Mutating a nanobody against thioredoxin domain-containing protein 17

The target, thioredoxin domain-containing protein 17 from Bdelloidea: MTSLVSIEGYEQLKKTLENYGKDKRIFILFSGAKDSQGHSWCPDCVLAEKPVEETVKSSLPSNGIFIECSVGNRASWKDPNCSFRTDPNLRLTNIPTLVEWGTTKRLTESQLLDTEMIKILFEED

The starting binder, a nanobody of 115 residues: QLQLVESGGGLVQAGGSMRLSCAASRNSRVLRWGWHRQAPGKQRELVAKIFLNWPKYADSVKGRFTISRDNTKNTVYLQMNSLKVEDTAVYYCAARDSKDGKDYWGQGTQVTVSS

Backbone model:
Amino acid sequence: MTSLVSIEGYEQLKKTLENYGKDKRIFILFSGAKDSQGHSWCPDCVLAEKPVEETVKSSLPSNGIFIECSVGNRASWKDPNCSFRTDPNLRLTNIPTLVEWGTTKRLTESQLLDTEMIKILFEED
Amino acid sequence: QLQLVESGGGLVQAGGSMRLSCAASRNSRVLRWGWHRQAPGKQRELVAKIFLNWPKYADSVKGRFTISRDNTKNTVYLQMNSLKVEDTAVYYCAARDSKDGKDYWGQGTQVTVSS
Repeated sequence: MTSLVSIEGYEQLKKTLENYGKDKRIFILFSGAKDSQGHSWCPDCVLAEKPVEETVKSSLPSNGIFIECSVGNRASWKDPNCSFRTDPNLRLTNIPTLVEWGTTKRLTESQLLDTEMIKILFEED
Repeated sequence: QLQLVESGGGLVQAGGSMRLSCAASRNSRVLRWGWHRQAPGKQRELVAKIFLNWPKYADSVKGRFTISRDNTKNTVYLQMNSLKVEDTAVYYCAARDSKDGKDYWGQGTQVTVSS
């Protein structure tokens, strides 16, 4: 049983994470907000869309929850006080970033173009 | 095809230390390394694995064994300290090749721990 969830911003992320217990593996892709045509302002995020989508479809674990989380517009992301940067459980420095929530595992930027790395992340428990 | 060459096994007294090495073919990129072992009459079991810089260990070896990798030499190591008789087994190197996503195995090296 897998789920794909799309959310906007830090507060919605916090609320969404409350929905899941310890029996789930939660994977969160942080990316820049998308415009009306569905394109992120973040070029690296655009490049990662297809490899990540394909790997989620083929390899997300059965107890996996995949969350696509927008960090907001470019100005909000570049603010050093952005909650995604300051939260001690996140401390993001780059987007795109894929984390496994509750672990130190993350893949960033060009690593997310490599479907084999994403597969290994999903396999590792 | 990814080729793996293990070295470093042998005989050691209990309480001693030993370091295993495993090198992959020069033109390969290994994403994940693993060490497994098989004792007589037992099934092969995971000892340690390392993905990027994240090691994971079987409970029976935590605190005694350390897995590390050297990407410039395309090599993985297993440092085994405080060895016990029950660590006696054939140790196998495993590697996940980036090109095809398949796991490859070494031929194994015998580690014998005497009391």

The site lies at the C-terminal end of the target sequence. It has a hydrophobic patch of Leu107, Met117, Ile120 and Leu121, the last three helical. Around it are Lys105, Arg106, Gln111 and the acidic Asp114, Glu116, Glu123, Glu124 and Asp125. Numbering runs sequentially along each chain and follows no antibody scheme.

Nothing here is measured: the structures are computed, and each effect on binding is a call based on how a structure prediction model rates the interface. Each trial mutates the best design so far, called the parent.

Trial 1 is Leu52Phe, in the binder's CDR2, where the leucine only grazes target Leu107, Gln111 and Met117. In the prediction, the change seems to hurt. The model cannot place the variant with confidence, so there are no new contacts to read. A rigid ring may fit this spot less well than a smaller, branched chain. The parent stays.

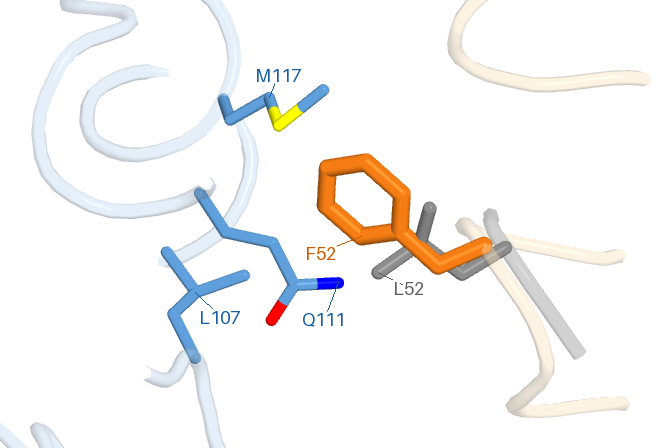
Leu52Phe near target Leu107, Gln111 and Met117, with the old side chain in gray, the new one in orange and target residues in blue. These views use one predicted model apiece and draw its polar contacts as dashes; the text follows the consensus of the predictions, so the two can differ.

Trial 2 pairs Arg32Trp in CDR1 with Gly101His in CDR3. Arg32 lies against target Ile120 and forms salt bridges with Glu123 and Glu124, while Gly101 just reaches Glu116. The pair greatly weakens predicted binding and is dropped. No reliable pose emerges. Tryptophan cannot replace arginine's charge, which is a likely cause, but the added bulk at 101 could also contribute.

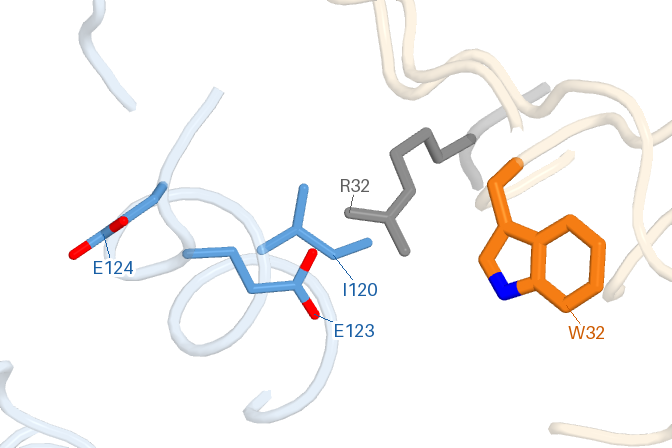
Arg32Trp with target Ile120, Glu123 and Glu124.

Trial 3 is Phe51Trp, at a CDR2 residue that rests on target Met117, Ile120 and Leu121. With this mutation, the modelled binder appears to bind about as tightly. Tryptophan keeps those contacts and adds Leu107, while binder Leu52 takes over from Leu31 against Met117. The patch seems to have room for a larger aromatic without rewarding it. The parent keeps Phe51.

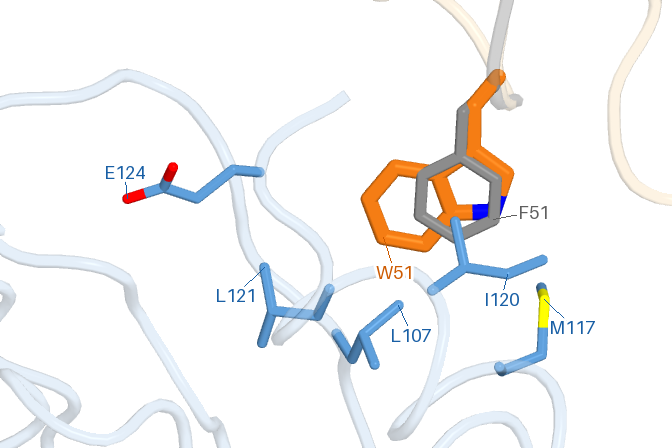
Phe51Trp with target Leu107, Met117, Ile120, Leu121 and Glu124.

Trial 4 combines Trp54Phe and Gly101Leu. Trp54, in CDR2, leans on target Lys105 and Arg106, and Gly101 skims Glu116. This variant is predicted to be a much weaker binder than the parent and is set aside. Its placement is uncertain. The smaller ring may cover less of those long target side chains, or leucine may not fit where glycine does.

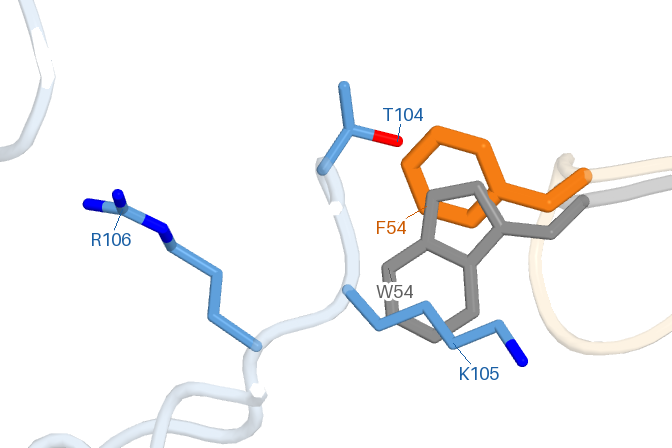
Trp54Phe laid onto the parent's pose, with target Thr104, Lys105 and Arg106.

Trial 5 is Ser98Arg, in CDR3, where serine makes only glancing contact with target Glu116. The change seems to help predicted binding. Arg98 forms a salt bridge with target Asp114, and binder Arg29 loses its own bridge to that residue. A positive side chain plausibly suits this acidic edge, though an exchange of bridges does not fully explain the gain. This variant becomes the parent.

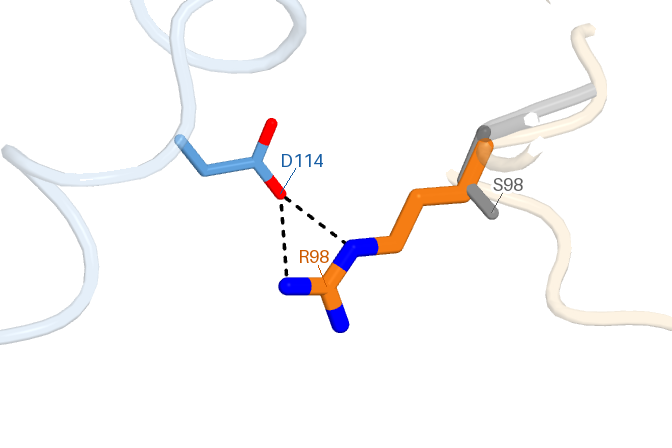
Ser98Arg with target Asp114.

Trial 6 makes Arg32Gly and Lys49Val together. In this parent, Arg32 contacts target Ile120 and pairs with Glu123, while Lys49 in CDR2 brushes Glu124. The mutations sharply weaken binding in the model and are not kept. There is no dependable pose. Removing two positive charges that face acidic residues probably costs attraction, but the effects of the two mutations cannot be separated.

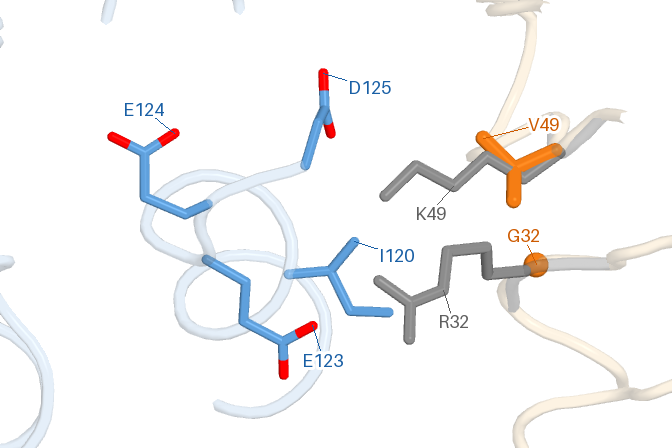
Arg32Gly and Lys49Val laid onto the parent's pose, with target Ile120, Glu123, Glu124 and Asp125.

Trial 7 tries Leu52Phe on the Arg98 parent, where the leucine lightly touches target Leu107 and Gln111. With it, the binder is predicted to bind far less tightly, and the model settles on no clear arrangement. A loss in both backgrounds suggests that a residue with little direct contact can still be limited in size or shape. Leu52 stays.

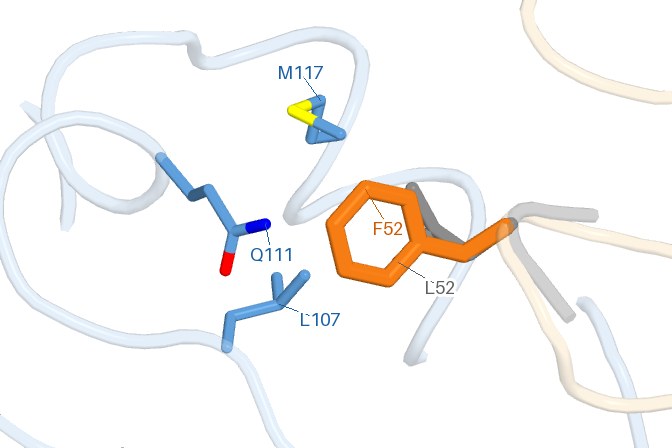
Leu52Phe with target Leu107, Gln111 and Met117.

Trial 8 joins Phe51Leu with Trp54Asp. Phe51 sits on target Met117 and Ile120, and Trp54 on Lys105, Arg106 and Leu121. The variant is computed to be a much weaker binder and is discarded. It has no trustworthy pose. Losing both rings probably strips away hydrophobic packing, and a carboxylate near target Leu121 would be costly to bury, although neither mutation is tested alone.

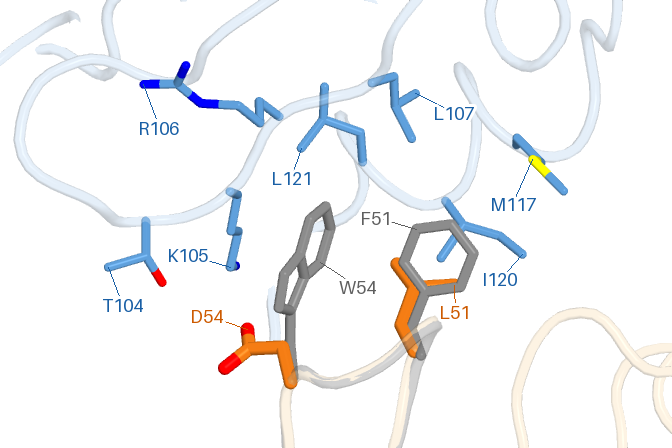
Phe51Leu and Trp54Asp laid onto the parent's pose, with target residues including Lys105, Arg106, Met117, Ile120 and Leu121.

Trial 9 is Arg32Asn, replacing the side chain that lies along target Ile120 and bridges to Glu123. The change seems to hurt badly in the prediction, so the parent stands. The variant cannot be positioned reliably. This single mutation shows that the model depends on position 32 itself, presumably because short, neutral asparagine supplies neither arginine's charge nor its long aliphatic stem.

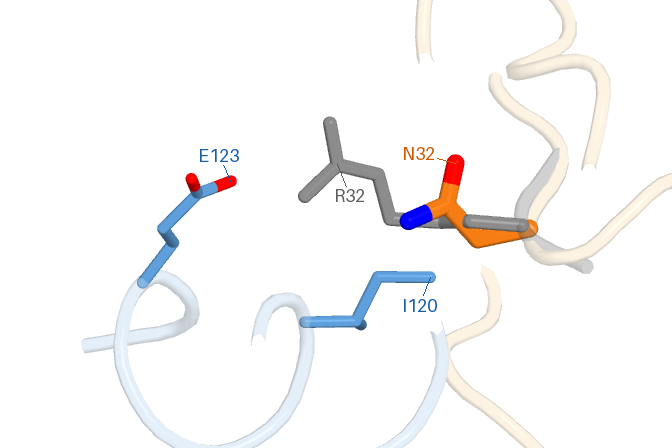
Arg32Asn with target Ile120 and Glu123.

Trial 10 is Arg96Gln, at a CDR3 residue that also forms a salt bridge with target Glu123. The mutation greatly weakens predicted binding and is left behind. The complex is too uncertain to inspect. Glutamine can donate hydrogen bonds but carries no charge, so the likely loss is electrostatic attraction to this acidic surface.

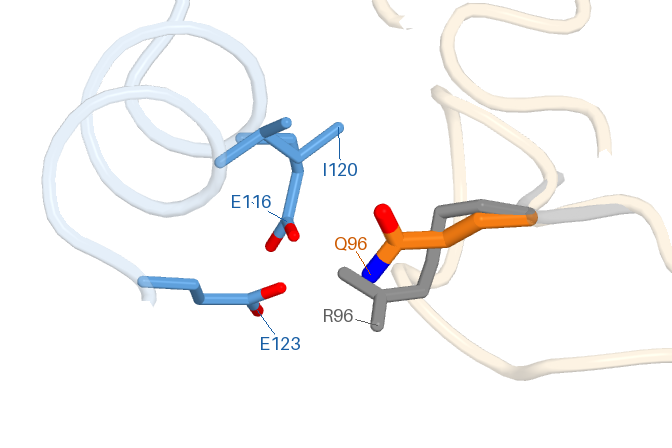
Arg96Gln laid onto the parent's pose, with target Glu116, Ile120 and Glu123.

Trial 11 is Arg98His, changing the arginine paired with target Asp114. With histidine, the modelled binder appears to bind more tightly. His98 has no persistent target contact. Elsewhere, binder Arg29 regains Asp114, Arg32 adds a bridge to Glu116, and Leu52 settles against Met117. Meanwhile Phe51 leaves Met117, Trp54 leaves Arg106, and Arg96 loses its bridge to Glu123. The benefit may come from this rearrangement, but no single contact accounts for it. The His98 variant is the new parent.

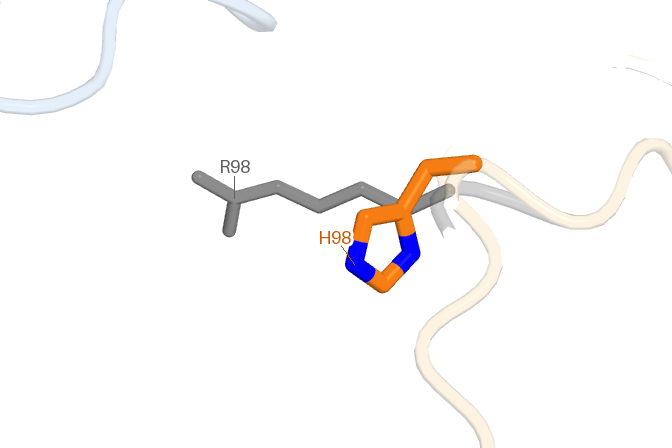
Arg98His with the old binder laid onto the new pose, and no target residue near enough to draw.

Trial 12 is Trp54Gln. The tryptophan now spans target Lys105, Leu107, Ile120 and Leu121. The variant is predicted to be a far weaker binder than the parent, which is retained. No convincing pose is found. A narrow, polar glutamine probably cannot cover this largely hydrophobic surface as an indole does, and here the loss belongs to position 54 alone.

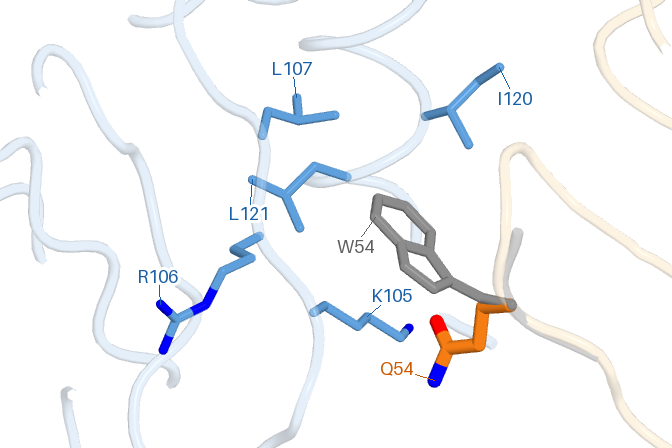
Trp54Gln laid onto the parent's pose, with target Lys105, Arg106, Leu107, Ile120 and Leu121.

Trial 13 is Arg32Leu. Here the arginine bridges to target Glu116 and Glu123 and rests against Ile120. The change seems to hurt modelled binding. Leu32 only grazes Ile120 and Glu124, binder Leu52 and Trp54 come away from Ile120, and Trp54 also loses Leu107. Binder Lys49 and Arg96 gain bridges to Glu124 and Glu123, respectively, and Phe51 reaches Leu121, apparently without making up the difference. A hydrophobic side chain alone seems insufficient, and Arg32 stays.

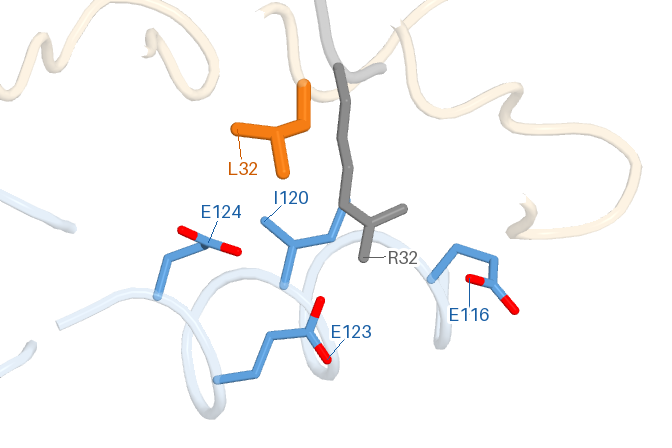
Arg32Leu with target Glu116, Ile120, Glu123 and Glu124.

Trial 14 applies Arg32Asn to the His98 parent, at the same arginine contacting target Glu116, Ile120 and Glu123. The mutation severely weakens computed binding and is rejected. The pose is unresolved. Asparagine fares worse than leucine on this parent, which suggests that nonpolar bulk matters here alongside charge.

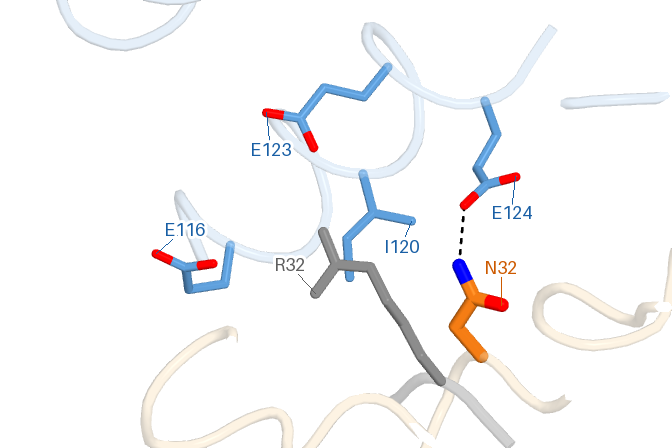
Arg32Asn with target Glu116, Ile120, Glu123 and Glu124.

Trial 15 combines Asn53Asp and Pro55Ile, on either side of binder Trp54. Neither old residue holds a steady contact with the target. With the pair, the binder is predicted to bind much more tightly. The new residues make no lasting target contact either. However, binder Phe51 returns to Met117, Arg96 bridges to Glu123 again, and His98 gains a hydrogen bond to Asp114. Arg32 gives up Glu116, and Leu52 loses its packing against Met117 and Ile120.

The effect is probably indirect. Replacing proline frees the backbone, and aspartate can stabilize a turn, so CDR2 may present its aromatic residues more favorably. Neither mutation can be credited separately, and both go into the parent.

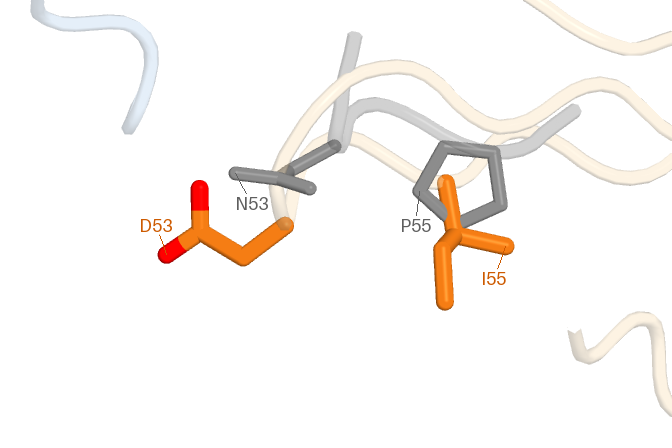
Asn53Asp and Pro55Ile, with no target residue near enough to draw.

Trial 16 is His98Glu. The histidine now hydrogen-bonds to target Asp114 and lies against Glu116. The variant is expected to be a much weaker binder than the parent and is not adopted. The model finds no secure placement. Repulsion between the new carboxylate and those acidic target residues is the likely reason.

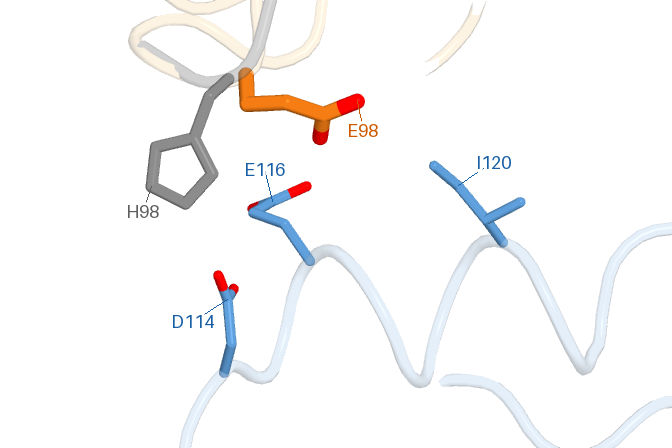
His98Glu laid onto the parent's pose, with target Asp114, Glu116 and Ile120.

Trial 17 is His98Ser, putting the starting residue back where histidine meets target Asp114 and Glu116. The change seems to do essentially nothing to predicted binding. Serine only brushes Glu116, so the histidine's hydrogen bond appears dispensable in this background, despite the earlier gains at this position. The parent keeps His98.

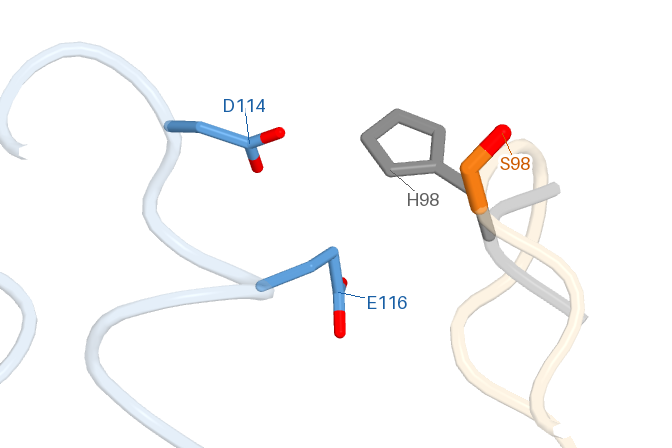
His98Ser with target Asp114 and Glu116.

The best design overall comes from trial 15 and differs from the start by Asn53Asp, Pro55Ile and Ser98His. It is predicted to bind far better than the starting nanobody, and the model is confident in its interface.

Its sequence: QLQLVESGGGLVQAGGSMRLSCAASRNSRVLRWGWHRQAPGKQRELVAKIFLDWIKYADSVKGRFTISRDNTKNTVYLQMNSLKVEDTAVYYCAARDHKDGKDYWGQGTQVTVSS

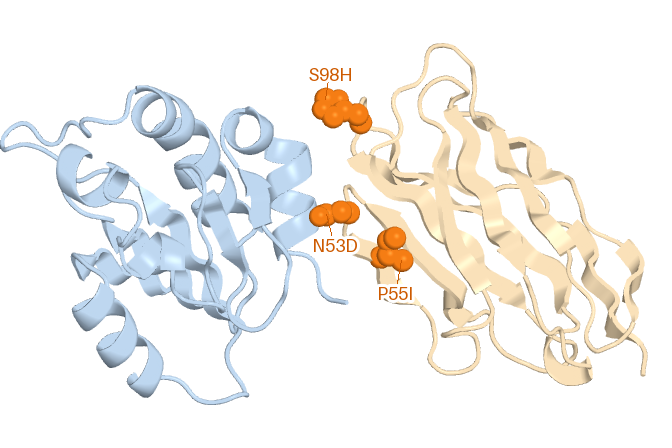
The whole final complex, with the target in pale blue, the binder in pale orange and the side chains that differ from the start as orange spheres.

The predictions favor a binder that covers this target's hydrophobic patch with aromatic rings and meets the neighboring acids with positive charges. Binder Trp54 lies across target Lys105, Arg106, Leu107 and Leu121, and every variant that replaces it fares much worse, though only glutamine is tried alone. Binder position 51 covers Met117 and Ile120 and accepts either phenylalanine or tryptophan. Arginine is favored at 32, where it both packs against Ile120 and pairs with Glu123, and at 96, which shares Glu123. Binder Arg29 and Lys49 add bridges to Asp114 and Asp125, but their individual worth is untested.

Around that core, the predictions favor Asp53 and Ile55 together in CDR2, probably for their effect on the loop. With that pair present, histidine and serine serve about equally at binder position 98. The changes to avoid are phenylalanine at 52, glutamate at 98, a smaller polar residue in place of Trp54, and neutral replacements for Arg32 or Arg96.